A methionine on a strand of the target sits in the middle of this site, with an acidic loop on one side and a short glutamine–glycine loop on the other. The target is a CobQ/CobB/MinD/ParA nucleotide binding domain-containing protein from Sphingomonadales, and the binder is a nanobody. Every structure and binding outcome here comes from computation, and nothing has been measured.

Target sequence: MAVILCHSPKGGTGTTFLAAQLALAFADRNRDVTVISTAMNDSLPLHLALPPAVTLPDLEGQAEDAVMVQGIDLRNCARAPRDPDFVPMLQDAGLLSPASERVLIIDVPSGERGLAQRLLPFASLHLCALTPAPDCVALLPQFHEELGEGALDQTLFLVNCLDETRRLARHTTAFLRELFGANLIGRVRQDESVVEALAMLQTLGRYAPSSAALADVTEIAEHVLLRLAAQAELAPQPAPAQQPQTGDIAPAGKSRAA

Starting nanobody: QVQLQESGGGLVQAGDSLRLSCAASGRTDSIHYMGWFRQAPGKEREFVAGISVGNGSAHYADFVKGRFTISRDNVKNTVYLQMNSLKPEDTAVYYCAANDKQYVVSWRSSDWYWGQGTQVTVSS

The predicted pose of the binder on its target:
Amino acid sequence: MAVILCHSPKGGTGTTFLAAQLALAFADRNRDVTVISTAMNDSLPLHLALPPAVTLPDLEGQAEDAVMVQGIDLRNCARAPRDPDFVPMLQDAGLLSPASERVLIIDVPSGERGLAQRLLPFASLHLCALTPAPDCVALLPQFHEELGEGALDQTLFLVNCLDETRRLARHTTAFLRELFGANLIGRVRQDESVVEALAMLQTLGRYAPSSAALADVTEIAEHVLLRLAAQAELAPQPAPAQQPQTGDIAPAGKSRAA
Amino acid sequence: QVQLQESGGGLVQAGDSLRLSCAASGRTDSIHYMGWFRQAPGKEREFVAGISVGNGSAHYADFVKGRFTISRDNVKNTVYLQMNSLKPEDTAVYYCAANDKQYVVSWRSSDWYWGQGTQVTVSS
């Protein structure tokens, strides 16, 4: 099971960019990926270079109306923050099952604390993007309170939009490294290629394969995959699955292709 | 430039299994998605199952989920549809389809390269 919650203390820290880039990196490593955006003004399609008129289906849409980029299944559940049935719907779809081999990425806007709190018990990891700015750092105590007891074991931080030529950015980053230690897993350098790729309606990897930001998010994705693998090895092992004995003619398993 | 050849259709009885194959040739390195559609007499062509060439992610129409499995052999550029527990209502011409875009915005509305089709007939 790999449920990744992307939720950060402040808007504009690049959380949706991170969700998109992680999804692309996991798909490149042959993982079966679903990304759920929960924002009404959803920028996820733009970060994946989809045509501007494309509307993402919700979880109840017909299978033939799926929207996919590089095999990534894309959904928009903008009602999720106010929908008490959202978590039950994910459970009914098998997306929160411990036996699921799908990577589920859920992008939750910074202002939707209630939704993030409801999802945290099911998250394998929580990814938190920070900028190296005082207003973002000032929100950390309130954000930490909303994470609750034990959440730090599964919360991974990164510093986005880092310009190391600026003294304040260096000092803020040093403070965050001291504060979070091993849970600060990386940084994404400020890189104009990110905005340029959006303007050109291309993925970052296609537009600027030598981008510093691309290299940095690739490193973060590798770290995240290692943490997910380590968690799976430490988890209690389920009993071996019994072979179905009657009525099951199809190969057992999920909708994932072999 | 992309050509698709289906095989494996035939006449079977209800409850039987059948495996369809689709071999792609031509500009196969440009194919990003492959899938199966079907058309019963007097009905519109409908989506059955699809697969991403890159990561093998599979999608199924609601009416066949659990009975059919799509898979792909990356080396042979061949896609398979394993159909189990067949019913008379599964009787149709099954078409292989391929798409050279890196994204899909609805399986039924995308431009597809089509195979010639293979008949599947399920008798009572």

Numbering runs sequentially along each chain, with no antibody scheme. The methionine is target M68. The binder's CDR3 pairs its backbone with target E64, M68 and Q70, while CDR1 reaches target Q70 and G71, and CDR2 lies near target D32. Each mutant is built on the baseline, the best design so far, and compared with it.

With H59R and W107V, the predicted association with the target deteriorates sharply. Binder H59 rests against target A66, while W107 covers target E64 and M68 and makes a backbone hydrogen bond to E64. The mutant has no reliable placement. Valine could keep that bond but offers far less surface than an indole, a plausible cost, though the arginine may also contribute.

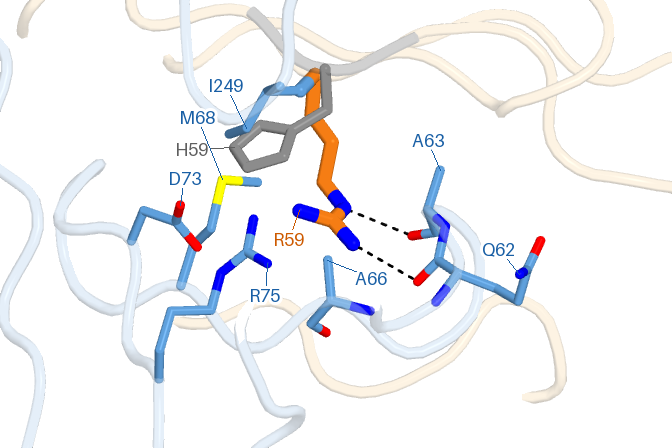
H59R near target A66, M68 and D73, with the old side chain gray, the new one orange and target residues blue. Only one of the repeated predictions is pictured each time, with dashes for its possible hydrogen bonds; the description keeps to bonds found in a majority of the models.

Once N99I and K101E are made, the modelled interaction is badly undermined. Neither CDR3 residue touches the target consistently in the baseline, so the contacts do not explain why the mutant finds no dependable pose. An effect on the loop's shape or charge is possible.

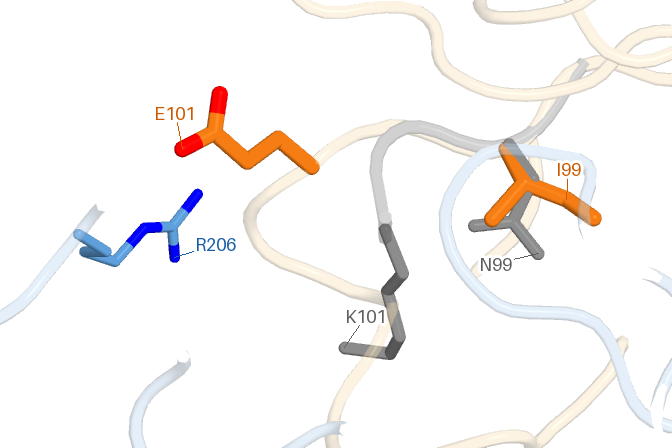
N99I and K101E near target R206, laid onto the baseline pose.

The binder is changed by G54Y, and a large enhancement of binding is predicted. In CDR2, glycine only grazes target N30, whereas tyrosine lies against target Q70 and G71. A glycine in the target leaves backbone exposed, which probably suits a flat ring. The binder shifts, giving up hydrogen bonds from N55 to the target's R31 backbone and from S57 to target D32. Even so, this mutant becomes the baseline.

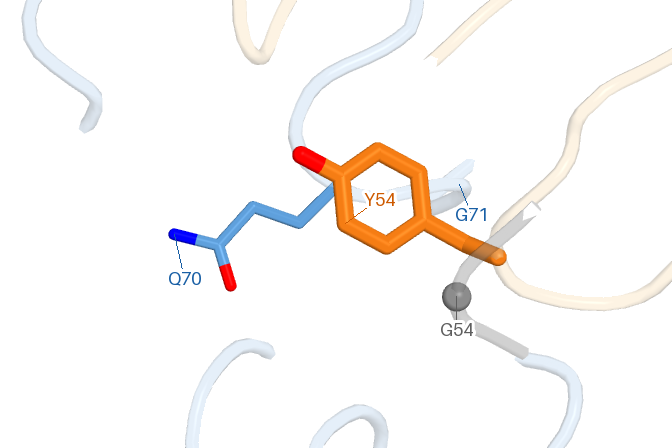
G54Y beside target Q70 and G71.

Under A58I and V104A, binding is expected to be strongly disfavoured. Binder A58 only brushes the target's tail, but V104 both pairs with the backbone of target M68 and packs against that residue. No convincing pose remains. Alanine may cover the methionine too poorly, although its effect cannot be separated from that of the bulkier residue at 58.

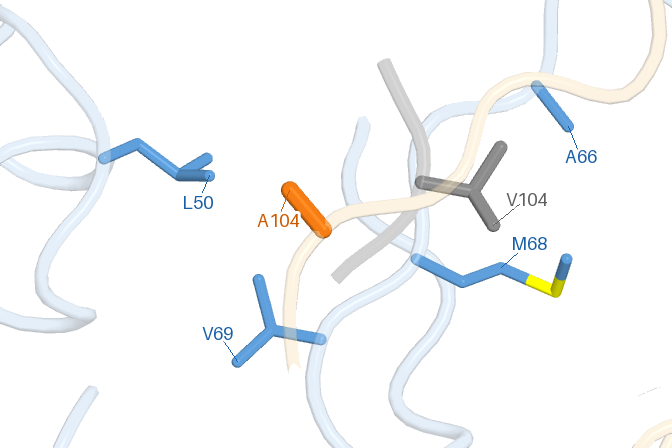
V104A among target L50, A66, M68 and V69.

For H59W with R108N, the model expects binding to hold. Where histidine touches target M68, tryptophan also reaches A63, A66, D73 and R75 in a shifted pose. Meanwhile, asparagine at 108 gives up the arginine's salt bridges to target E64 and D65. A gain may offset a loss, or both may matter little. The baseline stays.

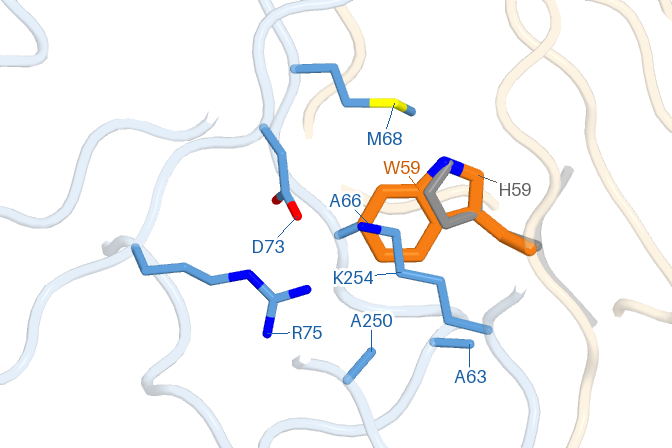
H59W with target A63, A66, M68, D73 and R75.

With S57R and Q102T, the predicted association improves. Binder S57 has no lasting contact, but arginine forms salt bridges with target D32 and D73 and hydrogen bonds to T34 and the V33 backbone. The acids presumably outweigh the like charge of nearby target R102. Binder T102 keeps the backbone bond to target Q70 but loses glutamine's packing on Q70 and R206. Both substitutions are carried forward, though this comparison cannot divide the credit.

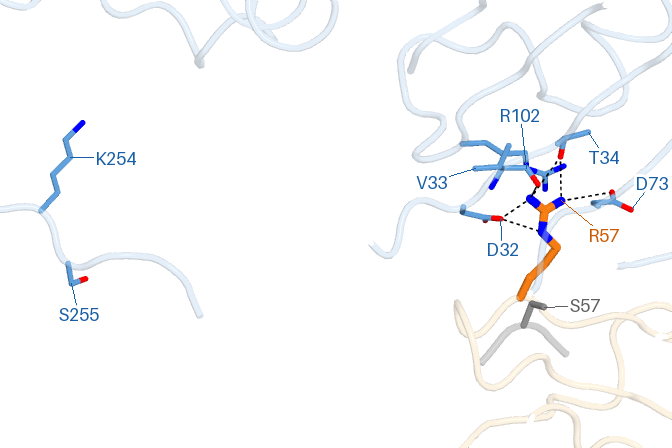
S57R with target D32, V33, T34, D73 and R102.

Once Y33H is made, the computed interaction is severely weakened. Binder Y33, in CDR1, leans on target M68 and hydrogen bonds to the backbone of Q70 and G71. With histidine the complex has no trustworthy pose, perhaps because the shorter side chain cannot do both jobs.

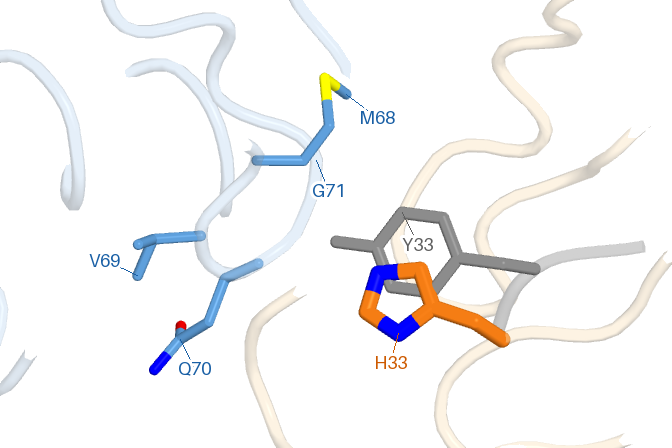
Y33H beside target M68, V69, Q70 and G71.

The binder is changed by Y54L and N55S, and predicted binding is heavily impaired. In the baseline, Y54 covers target Q70 and G71, while N55 touches target D32 and hydrogen bonds to the G71 backbone. The mutant cannot be placed with confidence. Leucine lacks the flat ring and serine has less reach, so either could loosen the hold on this loop.

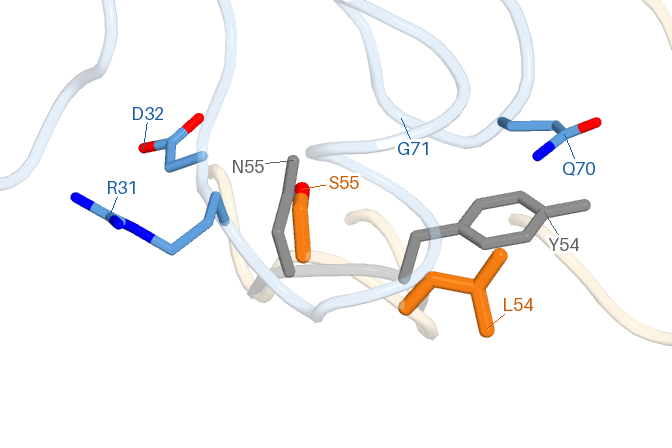
Y54L and N55S near target D32, Q70 and G71, laid onto the baseline pose.

Under Y33S, interaction with the target is predicted to be strongly disfavoured. The tyrosine's contacts with target M68, Q70 and G71 vanish, and serine makes no stable ones, though binder H59 now touches target A66. A hydroxyl seems of little use without the ring that carries it to the target.

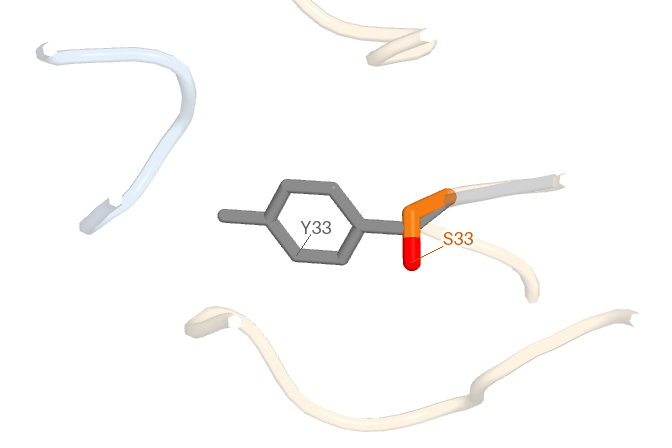
Y33S, with the baseline laid onto the mutant's pose and no target residue close enough to draw.

For R57S, the model expects binding to fall steeply. The salt bridges to target D32 and D73 disappear, the pose moves, and serine merely skims target D32, M68 and G71. Because binder T102 stays, this reversal isolates the arginine and suggests that it drove the earlier paired gain.

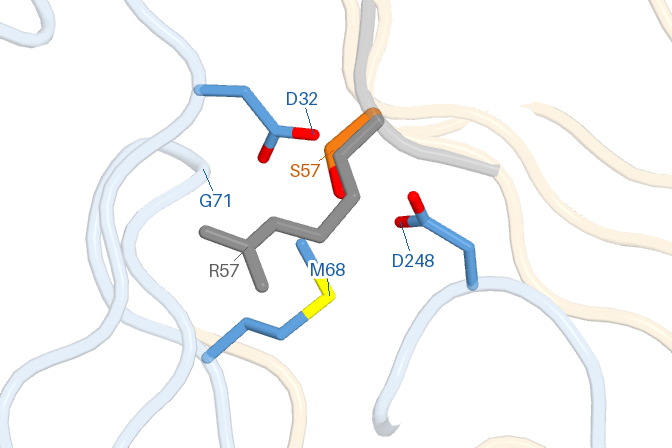
R57S near target D32, M68 and G71, with the baseline laid onto the mutant's pose.

With V104P, the modelled association deteriorates greatly. Valine pairs its backbone with target M68, while proline yields no credible pose. Proline has no amide hydrogen to donate and restricts the backbone, so it probably disrupts pairing along the target strand.

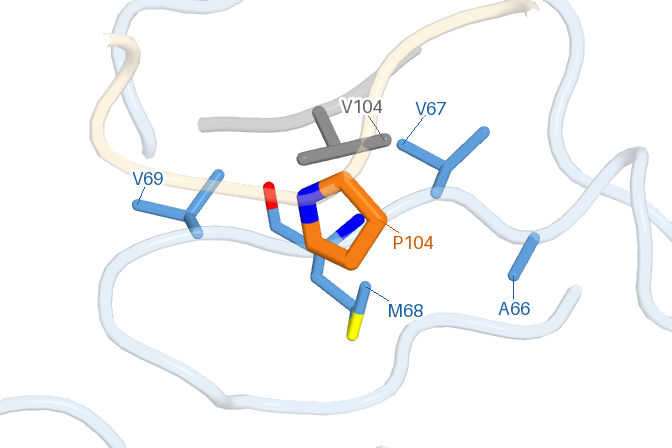
V104P beside target A66, V67, M68 and V69, laid onto the baseline pose.

Once Y33W and R108K are made, the predicted interaction is deeply undermined, and no pose is secure. Lysine keeps the positive charge that binder R108 offers target E64 and D65. Suspicion therefore falls on the tryptophan, which is bulkier than tyrosine and lacks its hydroxyl for the target's Q70–G71 backbone, but the pair leaves this unproven.

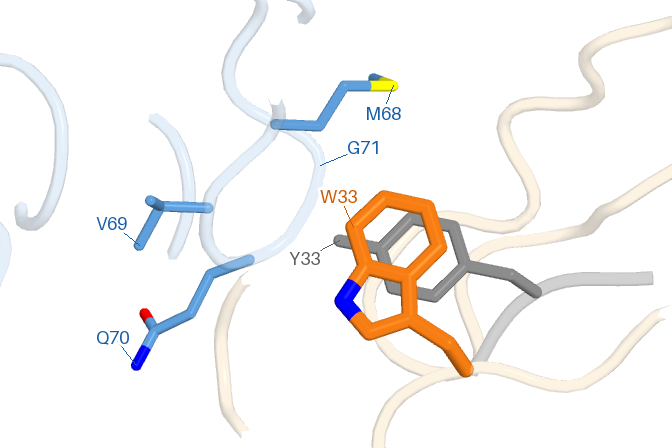
Y33W beside target M68, V69, Q70 and G71.

The binder is changed by H59W and V104I, and the predicted result is enhanced binding. Tryptophan extends the contact at 59 from target M68 to A63, A66 and D73. Isoleucine keeps valine's backbone bond and packing with M68 while adding a carbon. Binder R57 now also packs against target D32 and nears the like-charged R75, and S106 loses a backbone bond to target A66. Fuller burial of the methionine is a reasonable explanation, though neither substitution is tested alone. Both enter the baseline.

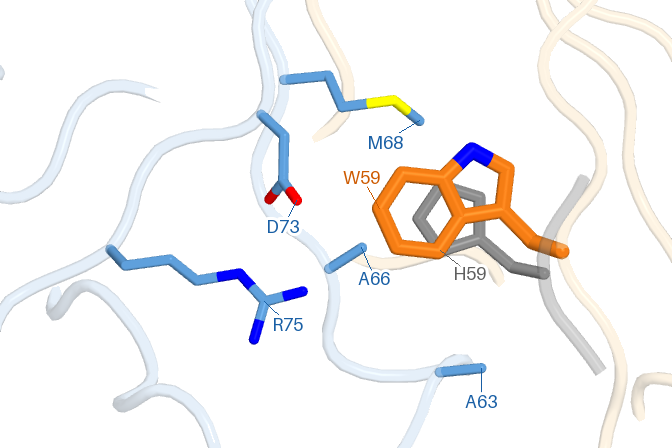
H59W with target A63, A66, M68, D73 and R75.

Under Y33F, binding is expected to be heavily disfavoured. Phenylalanine still meets target M68, but the hydrogen bonds to the Q70 and G71 backbone are gone. Binder N55 and W59 also lose touch with target D32 and D73, respectively. Only a hydroxyl has been removed, so that group appears to anchor this part of the interface.

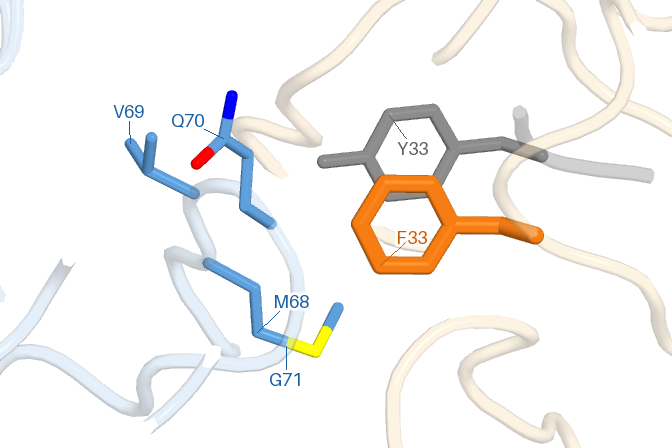
Y33F beside target M68, V69, Q70 and G71.

For R57W with I104F, the model expects a large fall in binding. Tryptophan at 57 lies against target M68, D73 and R102 but cannot form salt bridges. Phenylalanine at 104 keeps the M68 contacts and adds target A66. The pose shifts, and binder Y33 loses its bond to target Q70, W59 leaves D73, and W107 leaves M68. The lost charge fits the R57S result, though crowding around the methionine may contribute.

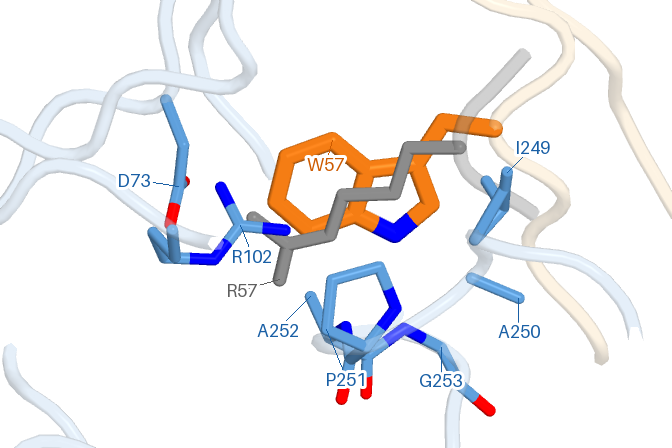
R57W near target D73, R102 and the tail from I249 to G253.

With S52A and Y103P, the predicted association becomes far worse. Binder S52 hardly reaches target G71, whereas Y103 rests on the hydrophobic target residues L50 and V69. The mutant has no well-defined pose. Proline removes that ring and constrains CDR3 between positions that pair with the target's backbone, making it the likelier cause.

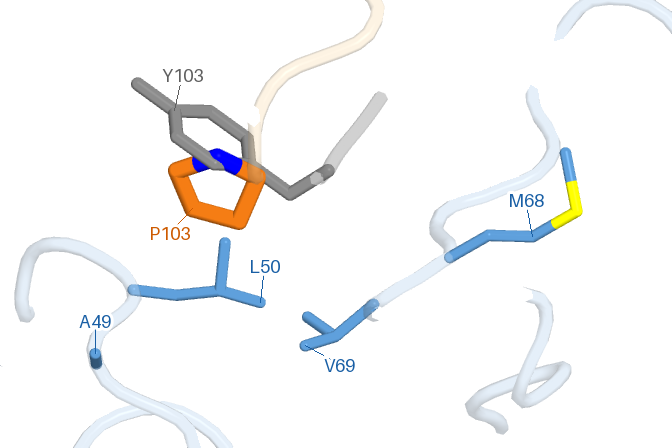
Y103P near target A49, L50, M68 and V69, laid onto the baseline pose.

Once S52A and R108N are made, the modelled interaction is about the same as in the baseline, which is retained. Alanine, like serine, just grazes target G71, and asparagine again forfeits the salt bridges to target E64 and D65. Those bridges therefore look dispensable, and the tolerance of S52A here points further to Y103P in the previous mutant.

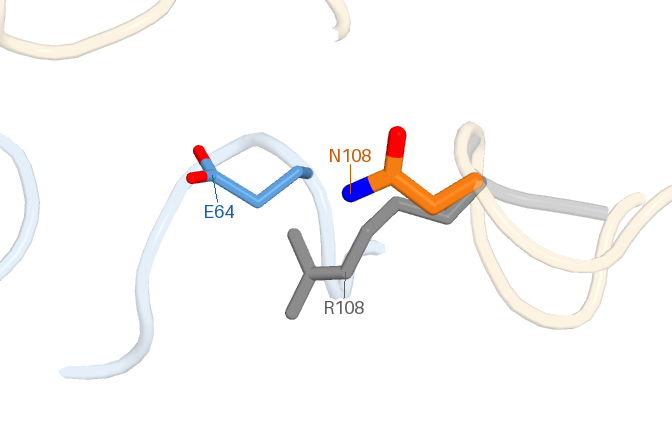
R108N near target E64, with the baseline laid onto the mutant's pose.

The best design overall carries G54Y, S57R, H59W, Q102T and V104I. It has a confidently modelled interface and is predicted to bind far better than the starting nanobody.

Final sequence: QVQLQESGGGLVQAGDSLRLSCAASGRTDSIHYMGWFRQAPGKEREFVAGISVYNGRAWYADFVKGRFTISRDNVKNTVYLQMNSLKPEDTAVYYCAANDKTYIVSWRSSDWYWGQGTQVTVSS

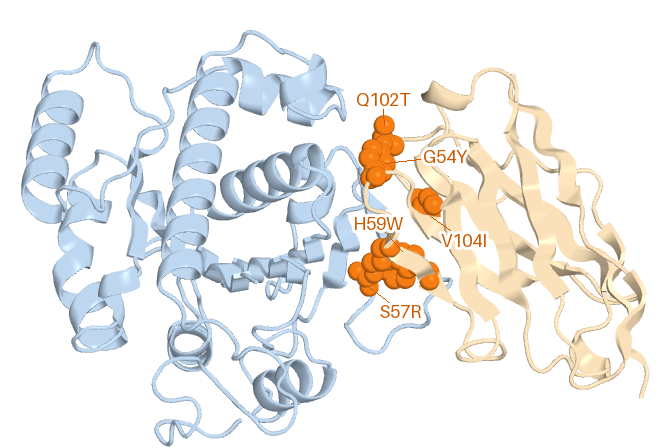
The whole final complex, with the target pale blue, the binder pale orange and side chains that differ from the start as orange spheres.

For this target, the predictions favor a binder that pairs its backbone with the stretch from E64 to Q70 and surrounds M68 with nonpolar side chains. On the binder, that means isoleucine or valine at 104 and tryptophan at 59 and 107, with Y103 covering target L50 and V69, although much of this evidence comes from paired substitutions. The clearest preferences are tyrosine at 33, with both ring and hydroxyl, tyrosine at 54 against the target's Q70–G71 loop, and arginine at 57 bridging target D32 and D73.

The predictions argue against replacing binder Y33, removing the charge at 57, or putting proline in the paired stretch of CDR3. Shrinking 104 or 107 also looks risky, as does changing 99 and 101 together. Binder positions 52, 102 and 108 appear more forgiving, so a salt bridge seems to count for much more at target D32 and D73 than at E64 and D65.